Engineering a nanobody against a Streptomyces Fic family toxin

The target, the toxin component of a toxin-antitoxin system, has the sequence: MTAQNLLALAGELPGDPACEDLSKLDAVLARPCARYLGREVCGTDWLKAAAMLETAVRLRPLEKHNDLFAWVIARVFLDMNGHWLDAPPEAALDLVSDSRHGRVTVPQIAARLRKWAAG

The starting binder is a nanobody with the sequence: QVQLVESGGGLVQAGGSLRLSCAASGFTFSMAITHWYRQAPGKEREWVAAINAKIGLTHYADSVKGRFTISRDNAKNTVYLQMNSLKPEDTAVYYCNVRLTSLGFTRGQYWGQGTQVTVSA

In silico complex, binder last:
């Protein structure tokens, strides 16, 4: 997944919100590749999606709709890795809000995402 | 009305190639992702590949990387699975799947009828 892919996803949001700081998109993409002492920090697709969701919702790369953007990034990443999510919209947006306010950690976000896996 | 029709399956010898087609109609949602799944007798359904043609992203299961290629013809609203270097282990019914989403939320999902691929030793 590239910054160009993330910009294409942003273009599908209401009002096609602008991204003035592309470095924030690079930060989102760097989270799933993070390594510590030669080991991947995010060892599962669920942890990778959660890390991207948290980073996007906290850094707010777009002029508006950053909560929805964070959700769409995580959802598309999981879909493209063969994970089929069926999340109630209110519950999904509650998760994003909890992440924005620092009420949940990346492992907790990942656990919630995994509960919505349909297959 | 969404419809998915797979074709291109058949019998082929190991090392051979087949191209599967999935013709889709009745949807235009920008967040649709098209998948190929397969199911061998007595086994669980296995994810094979995905394409999000709108944003230019493809991904493959490890078992098929380097041998299978997913692609899309936007004009025909058709997705292809090019299967090269086929092995007997690739024998399965192959299913096309489309998940229609709006702003990252599922609006529906659809399966084709499947097409049989048989790879003889």
């Amino acid at each position: 997944m590239t910054a160009q892919n993330l910009l294409a996803l942003a273009g599908e949001l209401p009002g096609d919100p602008a991204c003035e700081d592309l470095s924030k998109l690079d930060a989102v993409l760097a989270r799933p590749c993070a390594r510590y002492l030669g080991r991947e920090v995010c060892g599962t697709d669920w942890l990778k999606a959660a890390a991207m969701l948290e980073t996007a919702v906290r850094l707010r790369p777009l002029e508006k709709h950053n909560d929805l953007f964070a959700w769409v990034i995580a959802r598309v990443f999981l879909d493209m890795n063969g994970h089929w999510l069926d999340a109630p919209p209110e519950a999904a947006l509650d998760l994003v809000s909890d992440s924005r306010h620092g009420r949940v950690t990346v492992p907790q976000i990942a656990a919630r995402l995994r509960k919505w896996a349909a297959g | 009305q969404v419809q998915l029709v797979e074709s291109g399956g058949g019998l082929v010898q190991a090392g051979g190639s087949l191209r599967l087609s999935c013709a889709a109609s009745g949807f235009t949602f920008s967040m649709a992702i098209t998948h190929w799944y397969r199911q061998a007798p007595g086994k669980e359904r296995e994810w094979v590949a995905a394409i999000n043609a709108k944003i230019g992203l493809t991904h493959y299961a490890d078992s098929v990387k380097g041998r299978f290629t997913i692609s899309r013809d936007n004009a025909k609203n058709t997705v292809y699975l090019q299967m090269n270097s086929l092995k007997p282990e690739d024998t399965a019914v192959y299913y096309c799947n489309v998940r229609l989403t709006s702003l990252g939320f599922t609006r529906g999902q659809y399966w084709g009828q499947g097409t049989q691929v048989t790879v003889s030793a």

The site is mostly helical and includes the target's Asn5 to Leu13, Leu68 to Trp84 and Pro89 to Leu93. Residues are numbered sequentially along each chain, not by an antibody scheme. All structures and outcomes here are computational predictions, and none has been measured experimentally. Each round mutates the incumbent, the best binder so far, and is judged against it.

Round 1 tries Ile33Trp + His59Trp. In CDR1, Ile33 rests against the target's Asp79 and Met80; in CDR2, His59 touches the target's Met80 and hydrogen-bonds to Asn81. With these mutations, the binder likely ranks far below the incumbent. No reliable complex emerges. Tryptophan may be too bulky at either position or both, and the starting design stays.

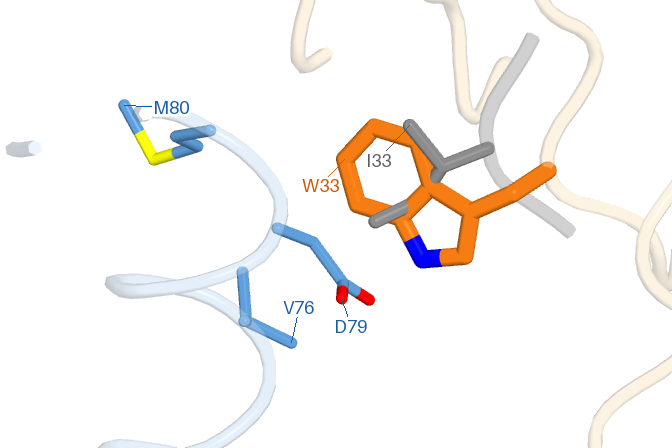
Ile33Trp near the target's Val76, Asp79 and Met80, with the old side chain gray, the new one orange and target residues blue. Here and below, any dashes link polar atoms that lie close in one sampled model; the text counts only contacts that most of the models share.

Round 2 makes Asn52Phe in CDR2, where the asparagine touches the target's Met80. The mutation is predicted to favor binding. Phe52 keeps that contact and also reaches the target's Val76, so an aromatic ring probably covers this nonpolar patch better than a small polar amide does. This variant becomes the incumbent.

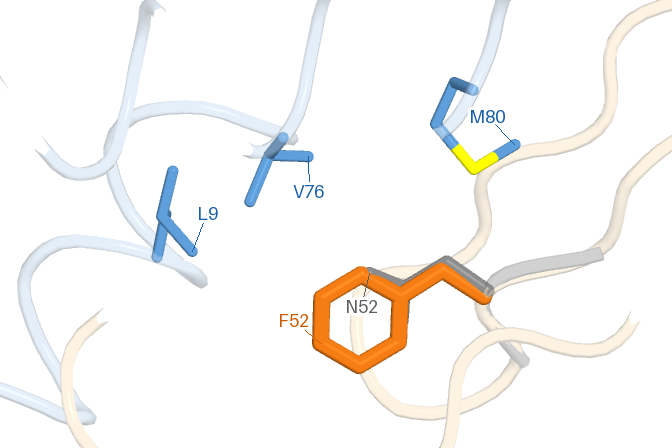
Asn52Phe with the target's Leu9, Val76 and Met80.

Round 3 turns to CDR3 with Leu103Pro, replacing a leucine that lies against the target's Leu68. For this binder, the change is predicted to be binding-neutral. Pro103 only grazes the target's Glu12, Leu68 and Val72, which suggests that close packing here is dispensable. The mutation is not kept.

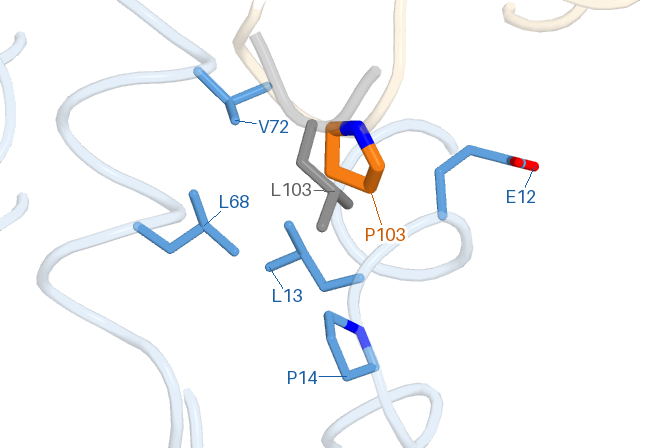
Leu103Pro with the target's Glu12, Leu13, Leu68 and Val72.

Round 4 pairs Lys54Arg + Leu103Ile. Lys54 in CDR2 forms a salt bridge with the target's Glu12, while Leu103 meets the target's Leu68. Introducing the pair leaves predicted affinity about the same. Both interactions survive, as is reasonable when charge and nonpolar character are conserved, and the binder's Thr101 gains contact with the target's Arg75. The incumbent stands.

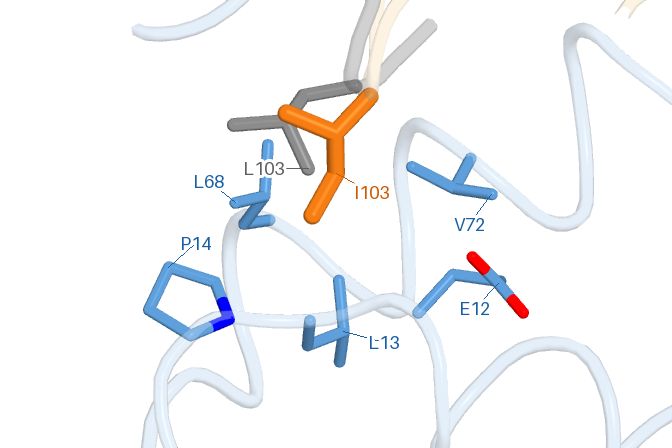
Leu103Ile with the target's Glu12, Leu13, Leu68 and Val72.

Round 5 tries Ala50Pro + Phe105Val. Ala50 in CDR2 touches the target's Met80, and Phe105 in CDR3 nestles among the target's Trp71, Pro89, Ala92 and Leu93. If tested, this variant should come out behind the incumbent. Pro50 still meets Met80, but Val105 makes no lasting contact, and the binder's Tyr37 loses its hydrogen bond to the target's Gly82 backbone. Valine is probably too short for the hydrophobic pocket, although the proline may share the blame. Both are discarded.

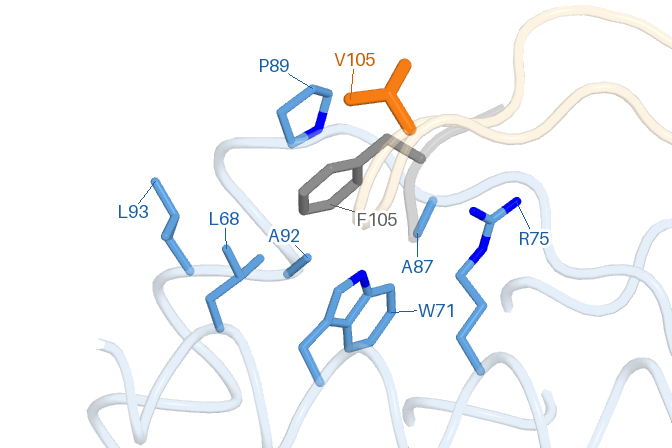
Phe105Val with the target's Trp71, Pro89, Ala92 and Leu93.

Round 6 makes Arg99Trp + Leu103Glu in CDR3. Arg99 forms a salt bridge with the target's Asp79 and leans on Trp84, and Leu103 touches the target's Leu68. The resulting binder likely ranks far below the incumbent. Trp99 merely brushes the target's Arg75, Glu103 finds no stable partner, and the binder's Tyr37 and Ile55 lose hydrogen bonds. Removing the charge pair is a plausible cause, though the glutamate may add to the loss. Neither is kept.

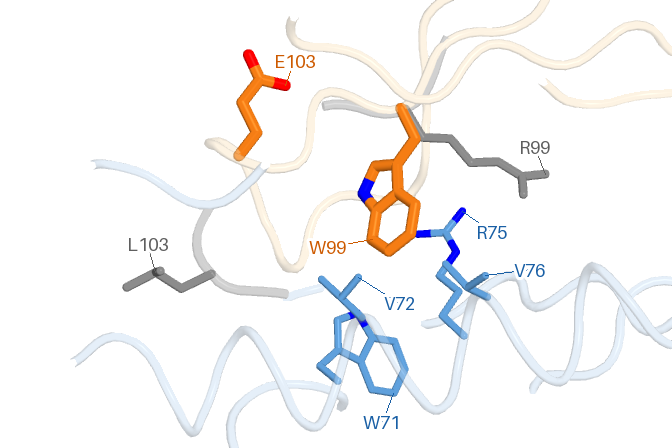
Arg99Trp + Leu103Glu near the target's Trp71, Val72, Arg75 and Val76, with the old binder laid onto the new pose.

Round 7 combines Leu103Pro + Thr106Leu in CDR3. Leu103 contacts the target's Leu68; Thr106 touches the target's Trp84 and hydrogen-bonds to Arg75 and the Leu85 backbone. Together, the mutations are predicted to favor binding. Leu106 gives up those hydrogen bonds but stays against Trp84, and Pro103 makes only light contacts. The binder's Phe52 and Phe105 also reach the target's Leu9 and Leu68, respectively. Since proline alone was neutral, the gain probably comes from leucine suiting the tryptophan ring, perhaps with help from the proline. Both enter the incumbent.

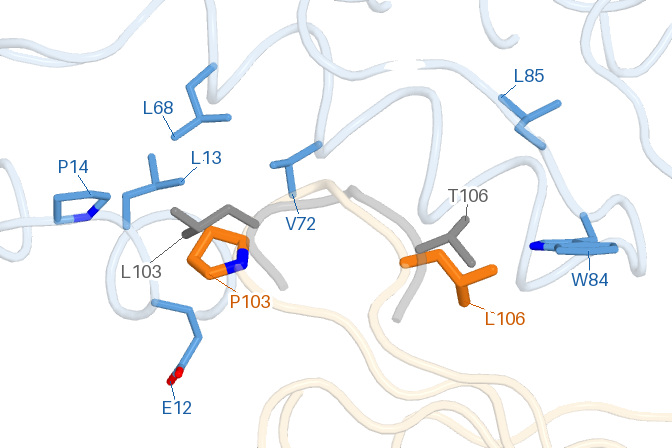
Leu103Pro + Thr106Leu with the target's Leu13, Leu68, Val72, Trp84 and Leu85.

Round 8 makes Gly108Ala, at a CDR3 position with no persistent target contact. For this binder, the mutation is expected to hinder binding. Ala108 is likewise out of contact, but the binder's Gly104 loses a backbone hydrogen bond to the target's Arg75. Glycine permits backbone angles that alanine resists, so the loop may need it to hold its shape. Gly108 stays.

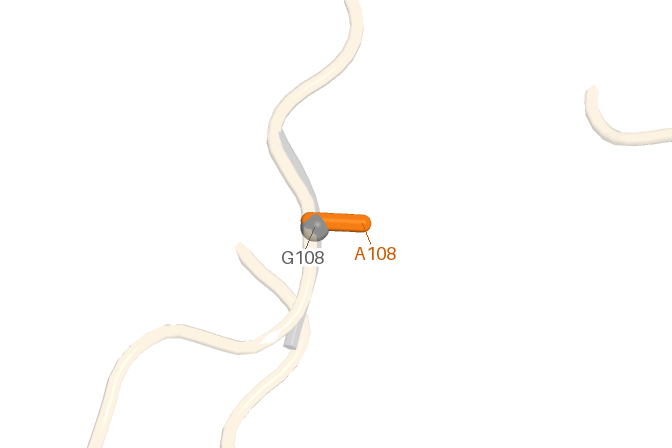
Gly108Ala, with no target residue close enough to be drawn.

Round 9 tries His35Arg + Leu57Val. His35 in CDR1 hydrogen-bonds to the target's Asp79, and Leu57 in CDR2 spans the target's Met1, Asn5 and Met80. Introducing the mutations sharply decreases predicted affinity. Arg35 bonds to the target's His83 backbone instead of Asp79, and Val57 no longer reaches Met1. The binder's Arg99 also ends up near the like-charged Arg75 of the target, and Leu106 leaves the target's Trp84. The long arginine may disturb the fit, but the mutations cannot be judged separately, and both are dropped.

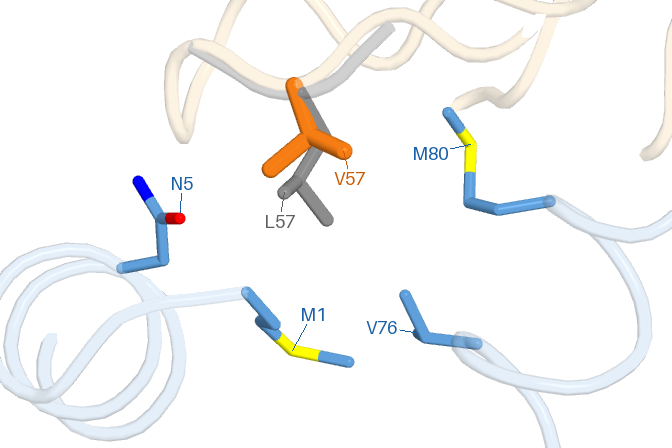
Leu57Val with the target's Met1, Asn5, Val76 and Met80.

Round 10 makes Leu106Ser, where the leucine lies against the target's Trp84. If tested, the serine variant should fall behind the incumbent. Ser106 still touches Trp84, as the binder's Thr101 now does, while Phe52 loses the target's Leu9. A small polar side chain presumably covers the ring less well, in keeping with leucine's apparent advantage over threonine. Leu106 is retained.

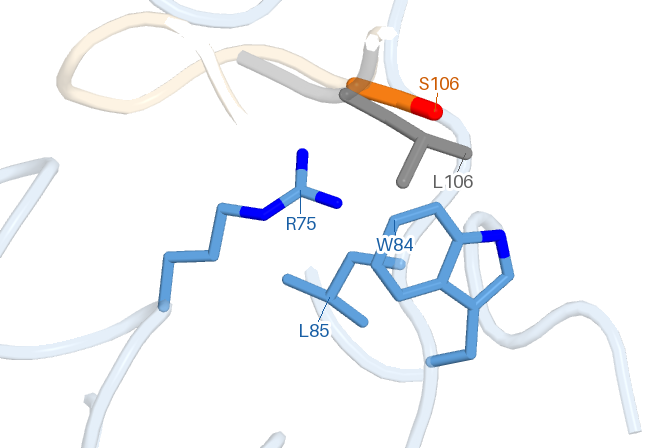
Leu106Ser with the target's Arg75, Trp84 and Leu85.

Round 11 tries Pro103Glu + Leu106Ile. Pro103 skims the target's Glu12, Leu13, Leu68 and Val72, and Leu106 contacts the target's Trp84. With this pair, the binder likely ranks below the incumbent. Ile106 keeps its partner, Glu103 just brushes Leu68, and the binder's Phe52 again loses the target's Leu9. An acid may be unwelcome beside nonpolar residues and Glu12, or isoleucine's branching may fit less well. The incumbent is unchanged.

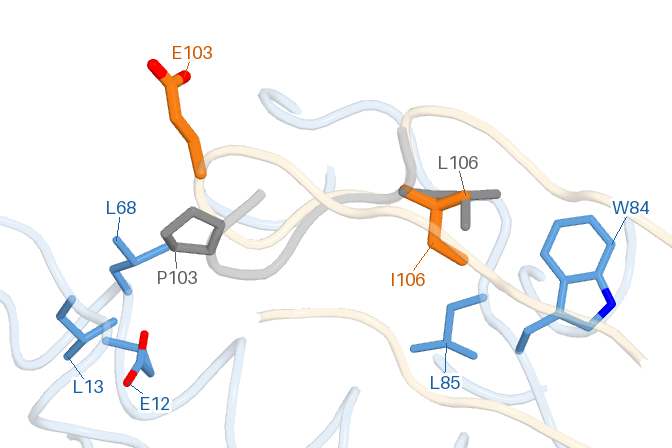
Pro103Glu + Leu106Ile with the target's Glu12, Leu13, Leu68, Trp84 and Leu85.

Round 12 makes Thr58Ile + Ser102Asp. Thr58 in CDR2 grazes the target's Met80, while Ser102 in CDR3 has no regular partner. The pair is predicted to favor binding. The contacts do not explain why: Ile58 also just grazes Met80, Asp102 remains unpartnered, and the binder's Phe52 loses the target's Leu9 and Met80, as Phe105 does Leu68. Both mutations are carried forward, with neither singled out for credit.

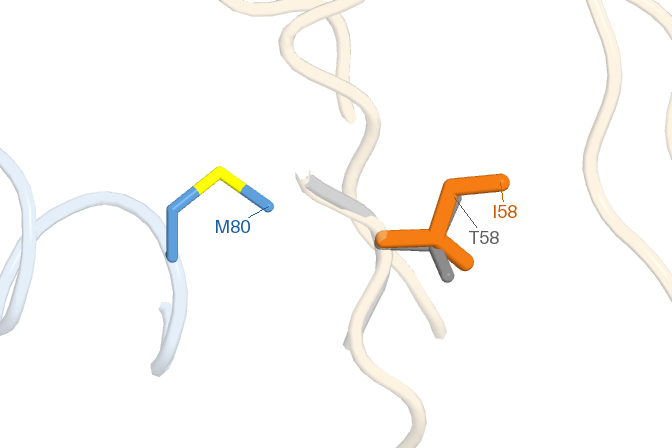
Thr58Ile beside the target's Met80.

Round 13 tries Ile55Glu + Leu57Pro in CDR2. Ile55 lies against the target's Ala8 and Leu9 and makes a backbone hydrogen bond to Asn5; Leu57 touches the target's Met1, Asn5 and Met80. For this binder, the pair is expected to hinder binding severely. Glu55 trades all of isoleucine's contacts for a hydrogen bond to the target's Gln4, Pro57 loses Met1, and the binder's Trp47 and His59 leave Met80. A charge probably suits this nonpolar surface poorly, and proline may distort the loop. Both are rejected.

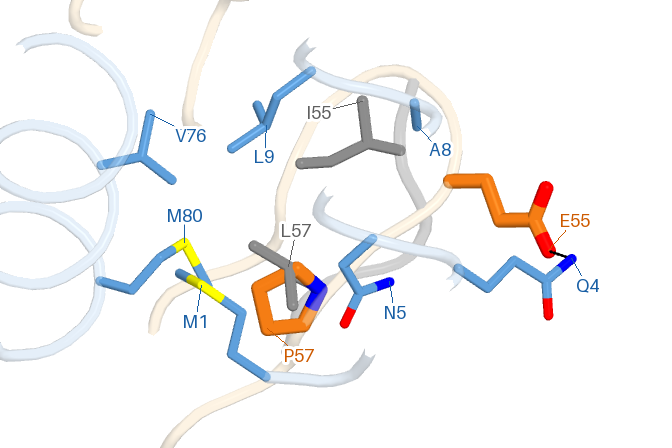
Ile55Glu + Leu57Pro with the target's Met1, Gln4, Asn5, Ala8, Leu9 and Met80.

Round 14 makes His59Tyr + Arg99Leu. His59 touches the target's Met80 and hydrogen-bonds to Asn81, while Arg99 pairs with the target's Asp79 and contacts Trp84. Introducing these mutations greatly decreases predicted affinity, and no dependable binding arrangement is found. Leucine cannot form a salt bridge and tyrosine may crowd its neighbors, so either could be responsible. The incumbent holds.

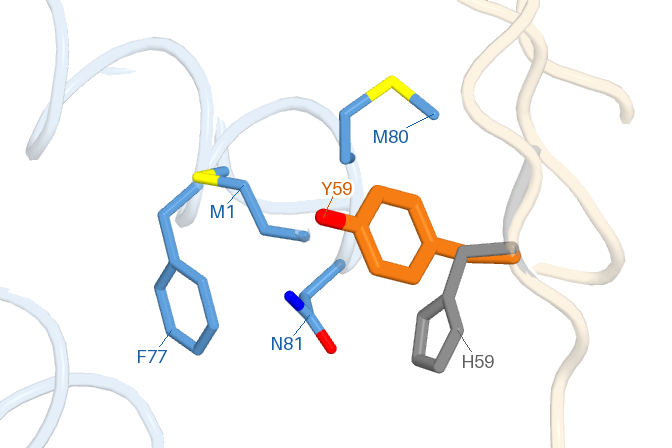
His59Tyr near the target's Met1, Phe77, Met80 and Asn81, with the variant laid onto the earlier design's pose.

Round 15 makes Arg99Lys alone, again changing the partner of the target's Asp79 and Trp84. If tested, this variant should come out far behind the incumbent. Lys99 touches both residues but forms no salt bridge, and the binder's Tyr37 loses its bond to the target's Gly82 backbone. Positive charge alone appears insufficient: the reach and shape of arginine's guanidinium group probably matter, which also fits the tryptophan and leucine variants. Arg99 stays.

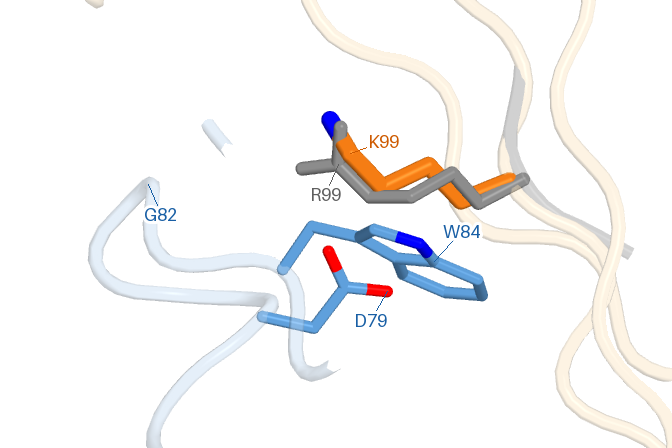
Arg99Lys with the target's Asp79, Gly82 and Trp84.

Round 16 tries Ile55His + Leu57Arg, replacing residues that between them cover the target's Met1, Asn5, Ala8, Leu9 and Met80. With these mutations, the binder likely ranks far below the incumbent. The complex cannot be modelled with confidence. Larger, more polar side chains plausibly fit this largely nonpolar surface poorly, though their separate effects are unknown. Neither is adopted.

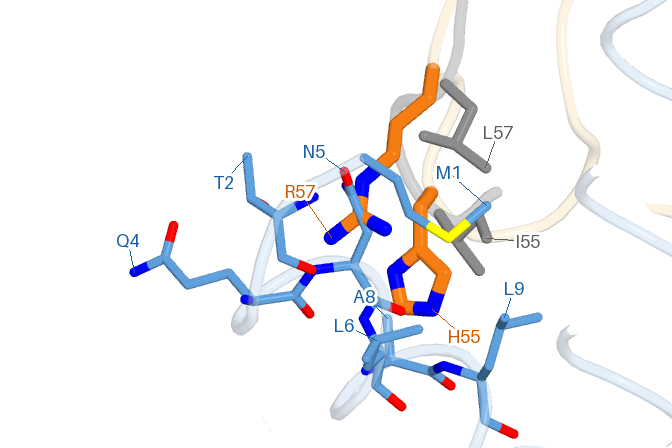
Ile55His + Leu57Arg near the target's Met1, Asn5, Ala8 and Leu9, with the variant laid onto the earlier design's pose.

Round 17 makes Ile33Val, where the isoleucine touches the target's Asp79 and Met80. The mutation is predicted to have a neutral influence on binding. Val33 keeps Asp79 but loses Met80, suggesting that this position tolerates a slightly smaller aliphatic residue. The incumbent keeps Ile33.

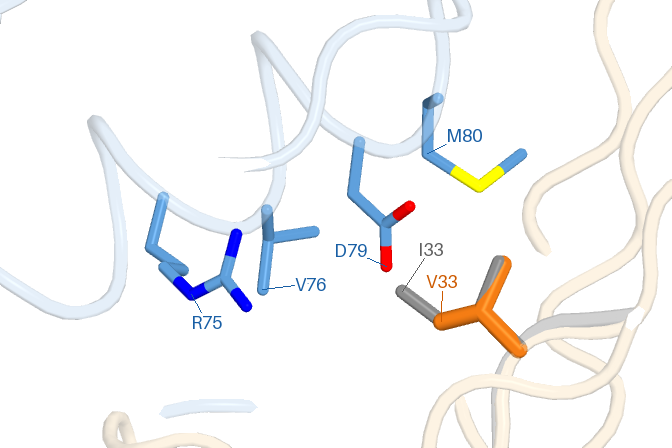
Ile33Val with the target's Arg75, Val76, Asp79 and Met80.

The best design overall is the one from round 12, carrying Asn52Phe + Thr58Ile + Ser102Asp + Leu103Pro + Thr106Leu. It is predicted to bind far better than the starting nanobody, and its interface is modelled with confidence. Its sequence is: QVQLVESGGGLVQAGGSLRLSCAASGFTFSMAITHWYRQAPGKEREWVAAIFAKIGLIHYADSVKGRFTISRDNAKNTVYLQMNSLKPEDTAVYYCNVRLTDPGFLRGQYWGQGTQVTVSA

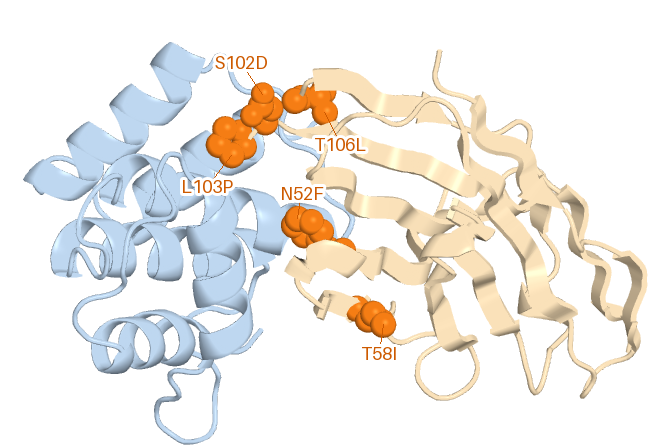
The final complex, with the target pale blue, the binder pale orange and side chains that differ from the start as orange spheres.

The predictions favor a binder that combines a precise polar anchor with well-fitted nonpolar contacts. The target's Asp79 is best met by arginine at binder position 99, with His35 hydrogen-bonding alongside. Single mutations support phenylalanine at 52, against the target's Val76, leucine at 106, against the target's Trp84, and glycine at 108, probably for loop shape. Paired mutations suggest, less firmly, keeping Phe105 in the pocket by the target's Trp71, Ile55 and Leu57 along the target's first helix, and His59 at the target's Asn81.

There is room for lysine or arginine at binder position 54, opposite the target's Glu12, for isoleucine or valine at 33, and for leucine, isoleucine or proline at 103. Ile58 and Asp102 are favored as a pair, for reasons that remain unclear. The predictions argue against replacing Arg99, even with lysine, and against serine at 106 or alanine at 108. They also counsel caution with bulkier residues at 33, 35 and 59, a smaller one at 105, and charges at 55, 57 or 103.